A leucine in a loop near the N-terminus stands out at this site on probable rubredoxin-1 from Methanocaldococcus jannaschii. The starting design, a 94-residue minibinder, surrounds it with side chains.

Target sequence: MVELKIACKLDGSCEKPRYRKYKCKVCGWVYDPLKGDPSQNIPPKTPFEELPDTWICPVCRGKVGKESFEPLDEWVEFDE

Starting binder: GYEIIIERRLKTREPYANVYDKDGYNIIEFRPEITPNGTIKARVWRLDVSPSEYKEVYEKGPYYYYMVEVGSVEAKSLREFMRVVVAKAREVLQ

Predicted starting complex, target first:
């Protein structure tokens, strides 16, 4: 399972890095790392793996942390 | 042309890379090493057969029996790792 993917050519040109979206297994809400989570002061362009351990699903609230999220085979592109 | 794919594992966060030729065969692997100081390090292996043999090696396998270690790379960041991977791949493919 990979969290990051970058495609480059021999001339040194690289596509923008791709980062996975994650889905809450409890409610189905999708974390999009391009958007972040403003409700918890998570800025745009924040990979899921960089979310603090105290971060919770903004829909479920209270009981549902990062451990209840699963990676999707859906990616977004951004430069850090 | 060649395609260089750089990935990072979810659990261990270690970066690694693979180089594919125009037909999609993996011909160079950047295999990650654990480092005590957090430096990104990988040993570099290449498929040690002629391009005309790639298909046969992959069909009969395992292809990694035909790989030999040809060097290593180190980097302090993902951005640096991208640069050194591309540079090393160019060197190996000369």
């Amino acid at each position: 399972m990979v969290e990051l993917k970058i495609a480059c050519k021999l001339d040194g040109s690289c596509e923008k890095p791709r980062y996975r979206k994650y889905k809450c297994k409890v409610c189905g809400w999708v974390y999009d790392p391009l958007k972040g989570d403003p409700s918890q002061n998570i800025p745009p362009k924040t990979p899921f793996e960089e979310l603090p351990d105290t971060w919770i699903c903004p829909v479920c609230r209270g009981k549902v942390g990062k451990e209840s999220f699963e990676p999707l085979d859906e990616w977004v592109e951004f430069d850090e | 042309g060649y395609e260089i794919i750089i990935e990072r594992r979810l659990k261990t966060r270690e970066p690694y890379a693979n180089v594919y030729d125009k037909d999609g065969y993996n011909i160079i692997e950047f295999r990650p090493e654990i480092t005590p100081n957090g430096t990104i390090k990988a040993r570099v292996w290449r498929l040690d057969v002629s391009p005309s043999e790639y298909k046969e090696v992959y069909e009969k396998g395992p292809y990694y029996y035909y790989m030999v270690e040809v060097g290593s790379v180190e980097a302090k960041s993902l951005r640096e790792f991208m640069r050194v991977v591309v540079a090393k791949a160019r060197e190996v493919l000369q």

That leucine, target L10, touches binder Y2, I4, V86, R90 and L93. Beside it, the binder's first strand pairs with the target's N-terminal strand through backbone hydrogen bonds. Each variant is made from, and compared with, the best design so far, called the baseline. All structures, and every gain, loss or lack of effect, are computed rather than measured.

## Variant 1

R9D, L10I and T39S together are predicted to stabilize the complex. Binder I10 keeps the leucine's backbone hydrogen bond and packing with target M1, but trades target E49 for E3 and P71, a surface its branched shape may suit better. Binder residue 9 still only grazes the target, and residue 39 has no lasting contact. No mutation is isolated, and all three enter the baseline.

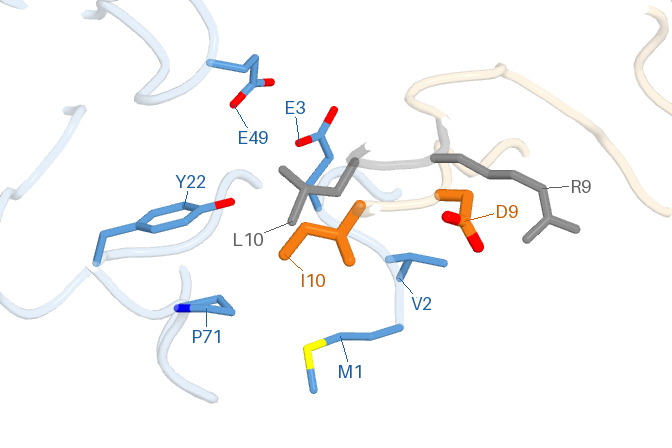
L10I and R9D near target M1, E3, E49 and P71, with old side chains gray, new ones orange and target residues blue. The close-ups each come from a single predicted structure, whose polar contacts are dashed; some don't hold up in repeat predictions, and the text doesn't count them.

## Variant 2

R8V with R13F is computed to be strongly unfavorable and is discarded. In the baseline, binder R8 forms salt bridges with target E3 and E49, and binder R13 rests against E49. The variant cannot be placed reliably, plausibly because two hydrophobic residues leave this acidic patch without positive partners.

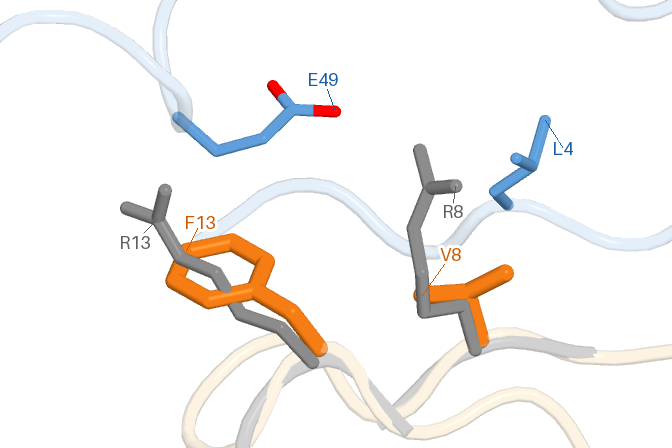
R8V and R13F near target L4 and E49, with the old binder superposed on the new pose.

## Variant 3

With R8I and D9Y, the modelled interaction gets much weaker, so the baseline stands. No dependable binding mode emerges. Isoleucine suits a strand but cannot replace the arginine's salt bridges. Two large losses now implicate binder R8, although each involves a second mutation.

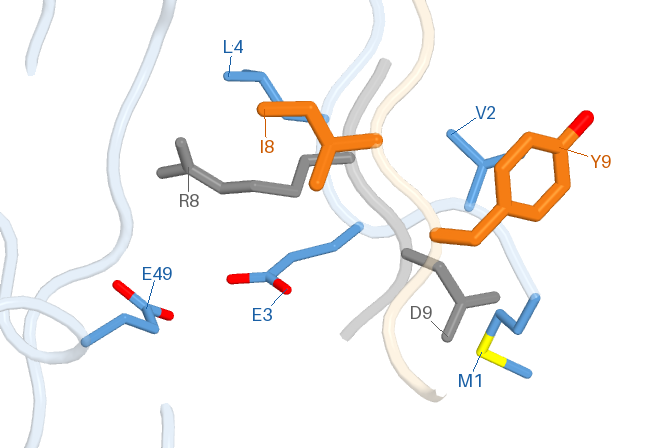
R8I and D9Y beside target M1 to L4 and E49.

## Variant 4

E7M and D9V are expected to reduce affinity and are dropped. Binder E7 lies against target V2 and pairs its charge with target K5, whereas the neutral methionine touches target E3 instead. The new valine meets target M1, while binder R8 loses its backbone bond, packing and salt bridge with target E3. The added nonpolar contact apparently fails to repay these losses.

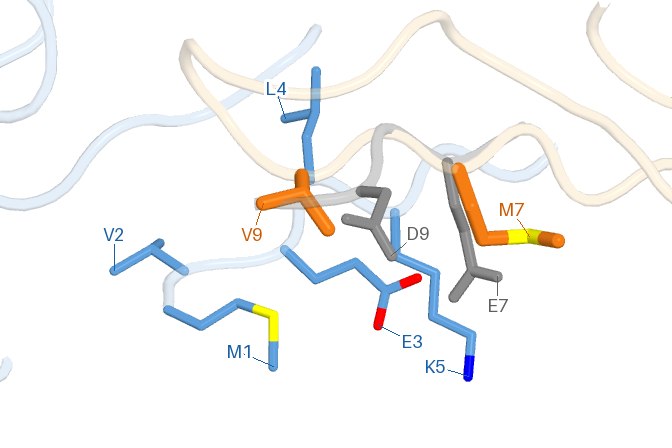
E7M and D9V along target M1 to K5, with the old binder superposed on the new pose.

## Variant 5

E3Y, V86Y and A89F are predicted to destabilize the complex severely and are rejected. In the baseline, binder V86 packs against target L10, binder A89 grazes it, and binder E3 brushes target A7 and C8. Aromatic rings at 86 and 89 could crowd the leucine, but the variant's placement is too uncertain to show this.

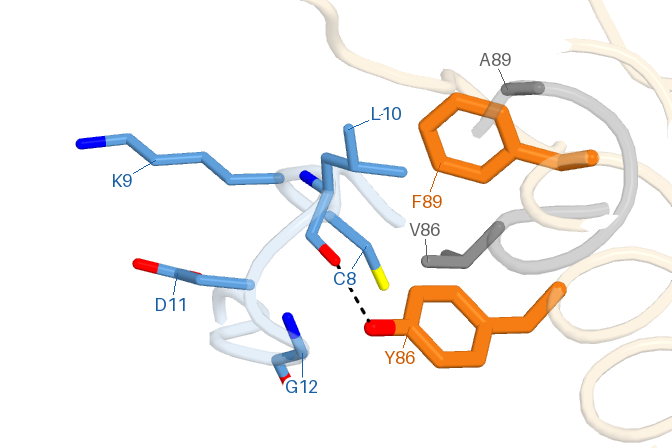
V86Y and A89F beside target C8 to G12.

## Variant 6

P15Y, Y63P and Y65E are computed to be favorable and join the baseline. Binder P15 has no persistent target contact, whereas the tyrosine reaches target L4 from the second strand. Covering that hydrophobic side chain may help, as may removing proline from a strand. Binder loop residues 63 and 65 stay off the interface, though they could contribute indirectly.

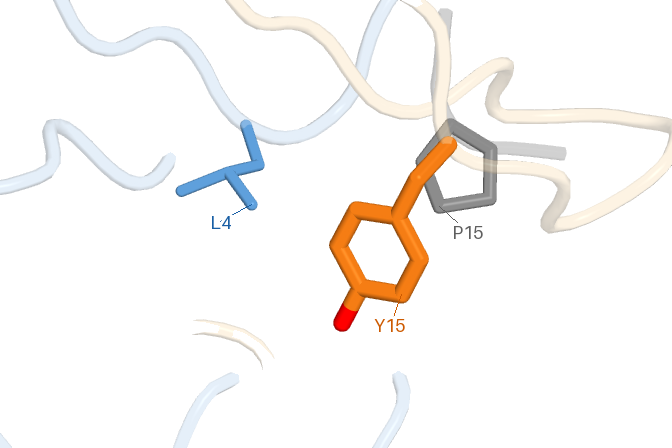
P15Y beside target L4.

## Variant 7

I10K, R43K and R90K are expected to reduce affinity sharply and are not kept. The model finds no trustworthy arrangement. Binder I10 normally sits against target M1, E3, Y22 and P71, a largely nonpolar surface where lysine's charge is probably costly. Binder R90 hydrogen-bonds to the backbone of target L10, so its replacement could also matter, while binder R43 lies outside the interface.

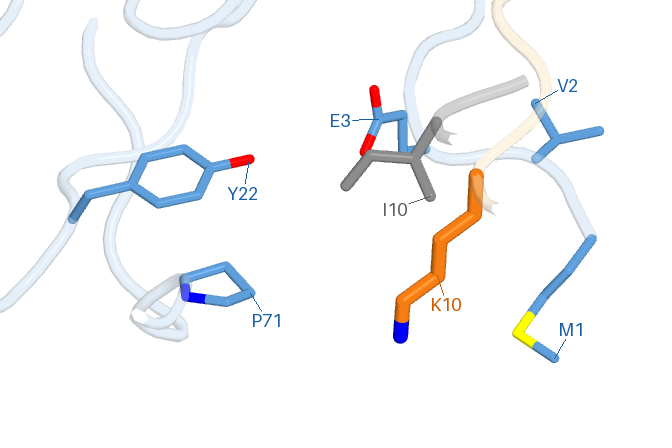
I10K near target M1, E3, Y22 and P71.

## Variant 8

I4V is computed to be roughly neutral, and the baseline keeps isoleucine. Valine preserves the backbone bond and packing with target C8 but, one carbon smaller, no longer reaches target L10. Elsewhere, binder Y16 gains target V2, while binder E7 loses its salt bridge and binder L78 leaves target L4. These shifts seem minor or mutually offsetting.

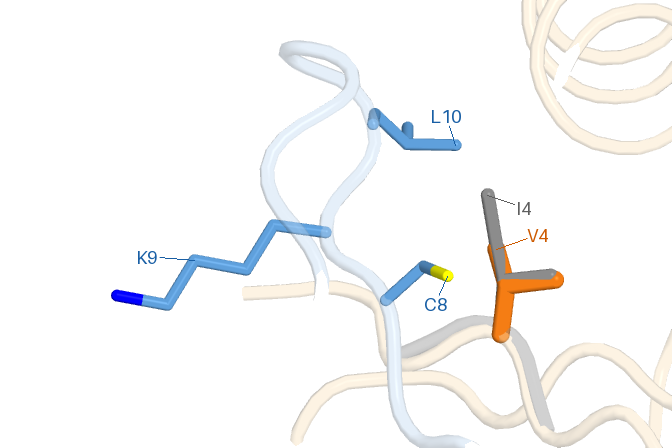
I4V beside target C8, K9 and L10.

## Variant 9

E3M, I27V and I34E leave the modelled interaction about as strong as before and are not adopted. Like the glutamate it replaces, binder M3 only skims the target, and binder residues 27 and 34 make no lasting contact, which fits the lack of effect.

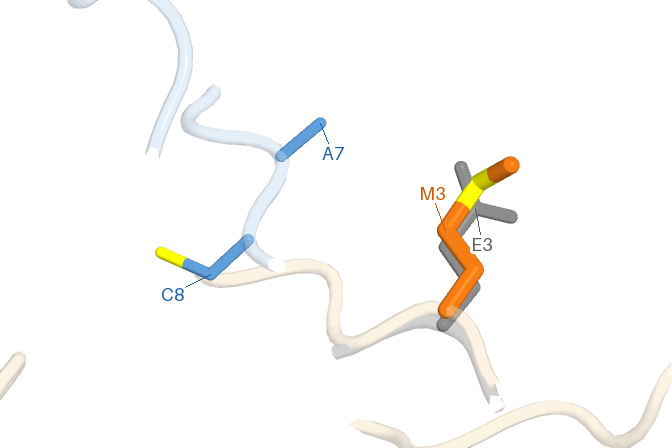
E3M near target A7 and C8.

## Variant 10

I4R, I10W and L78F are computed to be highly unfavorable and are set aside. All three alter hydrophobic contacts: binder I4 with target C8 and L10, binder I10 with the surface around target P71, and binder L78 with target L4 and I6. Added charge or bulk may spoil these fits, but without a reliable structure the cause remains open.

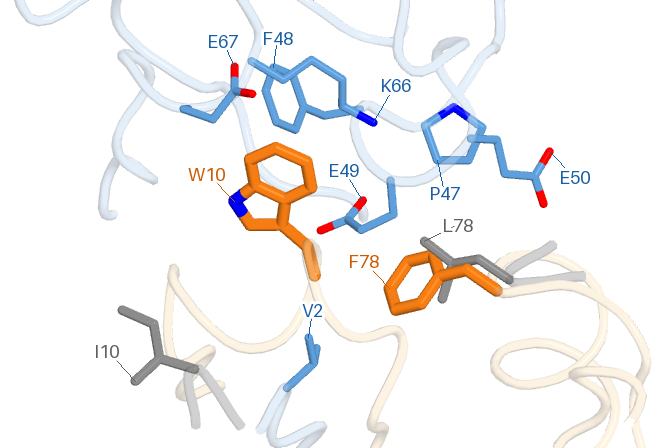
I10W and L78F with target V2, P47 to E50, K66 and E67, the old binder superposed on the new pose.

## Variant 11

E14L is expected to leave affinity essentially unchanged, so the baseline stays. Neither side chain at this second-strand position holds a target contact, and new packing between binder R8 and target E49 brings no evident benefit.

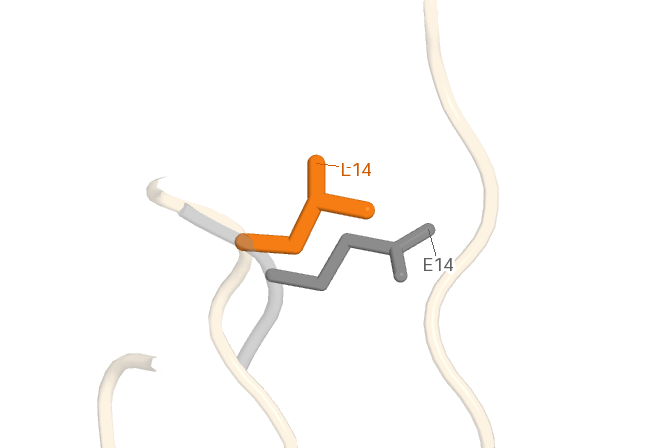
E14L, with no target residue close enough to draw.

## Variant 12

E3R with S50P is predicted to have little effect on the stability of the complex and is not taken up. Despite its reversed charge, binder residue 3 still only brushes target A7 and C8, and binder residue 50 stays off the interface. The salt bridge from binder E7 to target K5 disappears, suggesting that it is dispensable.

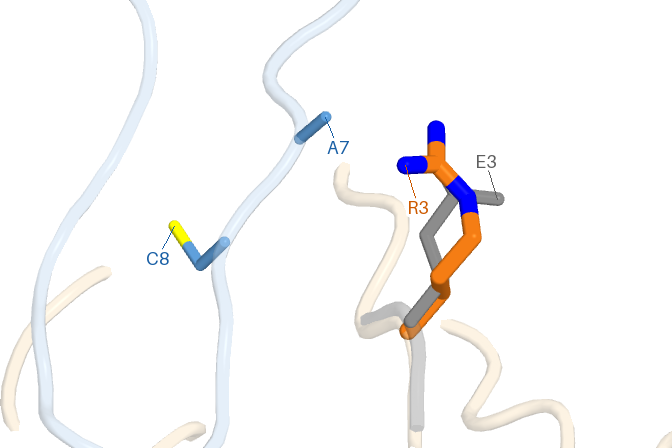
E3R near target A7 and C8.

## Variant 13

With V86Y alone, the modelled interaction gets weaker, and valine is retained. The tyrosine lies against target G12 instead of L10, and binder R90 loses both its hydrogen bond and its packing with that leucine. The ring appears too large for this cluster, which could explain part of the greater loss in variant 5.

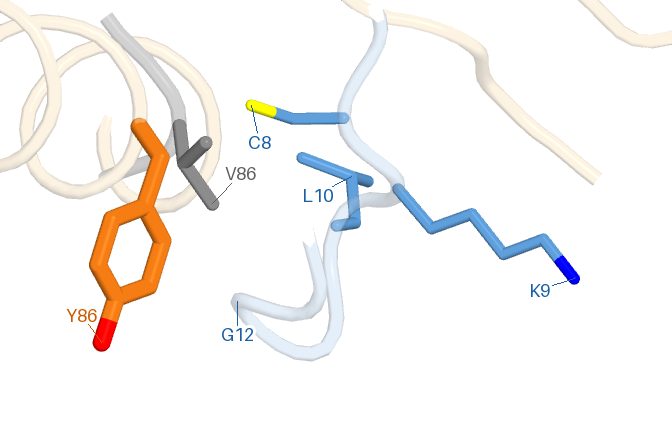
V86Y beside target C8, K9, L10 and G12.

## Variant 14

I34P is expected to enhance affinity and is carried forward. Neither residue makes a lasting target contact, so the interface does not explain the gain. Proline may restrain this binder loop in a useful conformation.

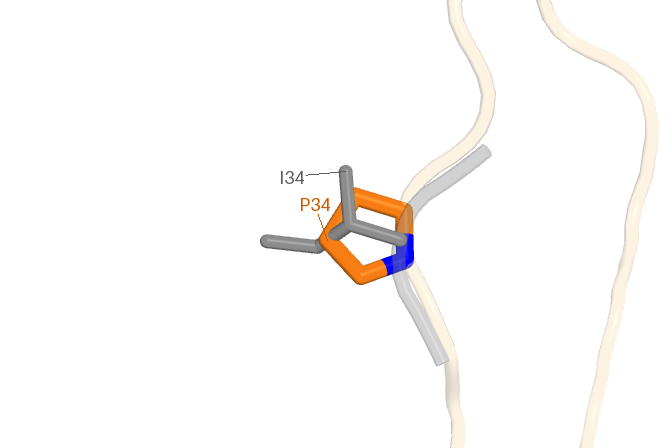
I34P, with no target residue near enough to show.

## Variant 15

E3R with F30L is computed to be slightly favorable, and both enter the baseline. Binder residue 3 again only grazes target A7 and C8, and binder residue 30 remains off the interface. E3R brings no gain in variant 12, which hints at F30L, but the backgrounds differ and the contacts offer no explanation.

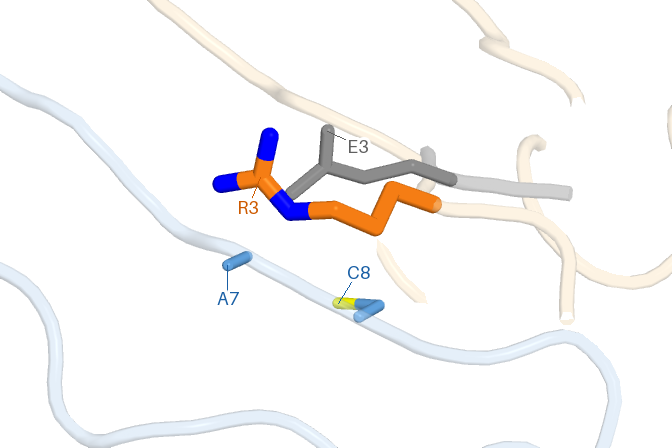
E3R beside target A7 and C8.

## Variant 16

E14L, made on the updated baseline, is predicted to stabilize the complex slightly and is kept. The position still has no persistent target contact. Given the neutral result in variant 11, any benefit is probably indirect and dependent on the rest of the binder.

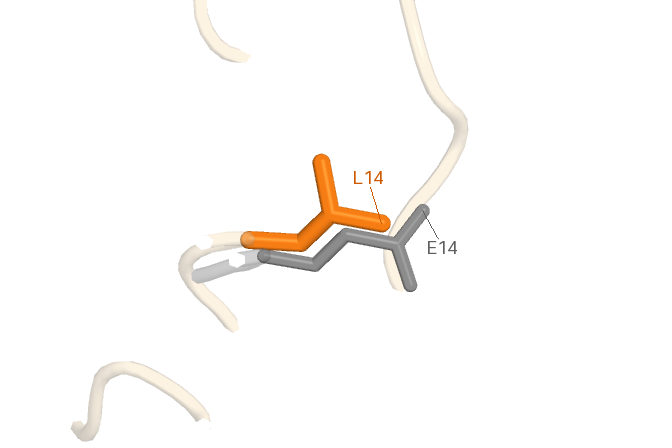
E14L, with no target residue within drawing range.

## Variant 17

With E7L, R46K and R90K, the modelled interaction holds about level, and the baseline is unchanged. Binder L7 still packs against target V2 and K5, without the salt bridge. Binder K90 keeps the arginine's hydrogen bond and packing with target L10 but loses those with D11, and binder residue 46 stays off the interface. This tolerance of R90K points toward I10K as the main liability in variant 7.

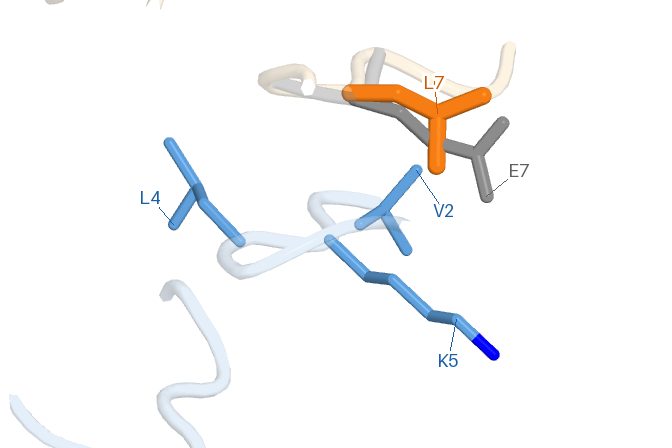
E7L beside target V2, L4 and K5.

## Variant 18

P34R, S50P and P63Y are predicted to destabilize the complex and are rejected. None of these loop positions steadily touches the target, yet binder I10 trades target Y22 for V2, and binder R13 nears the like charge of target K66, while binder R3 gains a salt bridge with target E15. Losing the proline from variant 14 is a plausible cause, though it is not isolated here.

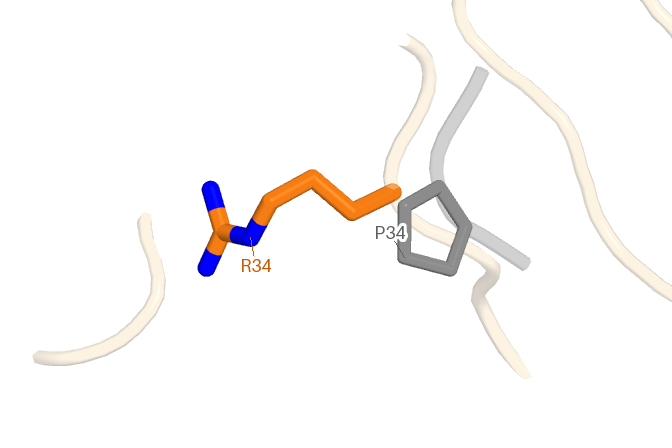
P34R, with no target residue close enough to draw.

## The resulting design

The best design is variant 16, which carries E3R, R9D, L10I, E14L, P15Y, F30L, I34P, T39S, Y63P and Y65E. Its modelled interaction is far stronger than that of the starting binder, and its interface is predicted with confidence.

Final binder: GYRIIIERDIKTRLYYANVYDKDGYNIIELRPEPTPNGSIKARVWRLDVSPSEYKEVYEKGPPYEYMVEVGSVEAKSLREFMRVVVAKAREVLQ

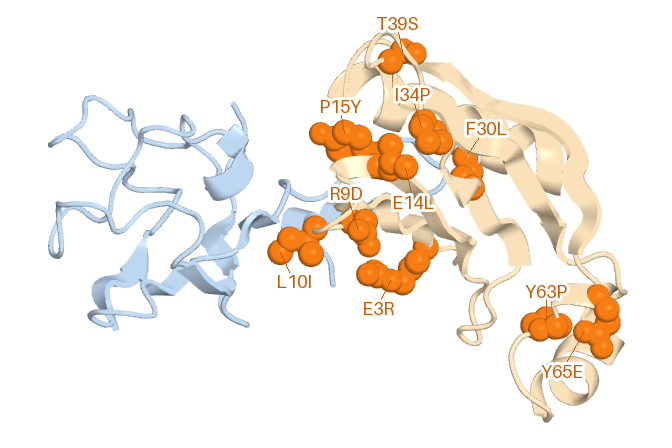
The final complex, with the target pale blue, the binder pale orange and side chains that differ from the start as orange spheres.

The predictions favor a binder that pairs with the target's N-terminal segment, through backbone bonds from binder I4, I6, R8 and I10. Binder position 8 appears to need a long, positive side chain facing target E3, with binder R13 alongside. Isoleucine at binder position 10 suits the surface of target M1, Y22 and P71, while binder Y15, L78 and M82 give hydrophobic cover to target L4 and I6. Around target L10, the models favor a compact residue at binder position 86 and a long hydrogen-bond donor at 90. Outside the interface, they prefer proline at binder position 34.

The clearest change to avoid is tyrosine at binder position 86. On the less direct evidence of combined mutations, the predictions also disfavor replacing binder R8 with a hydrophobic residue, disturbing its contacts with target E3, or putting a charged or bulky side chain at binder position 10.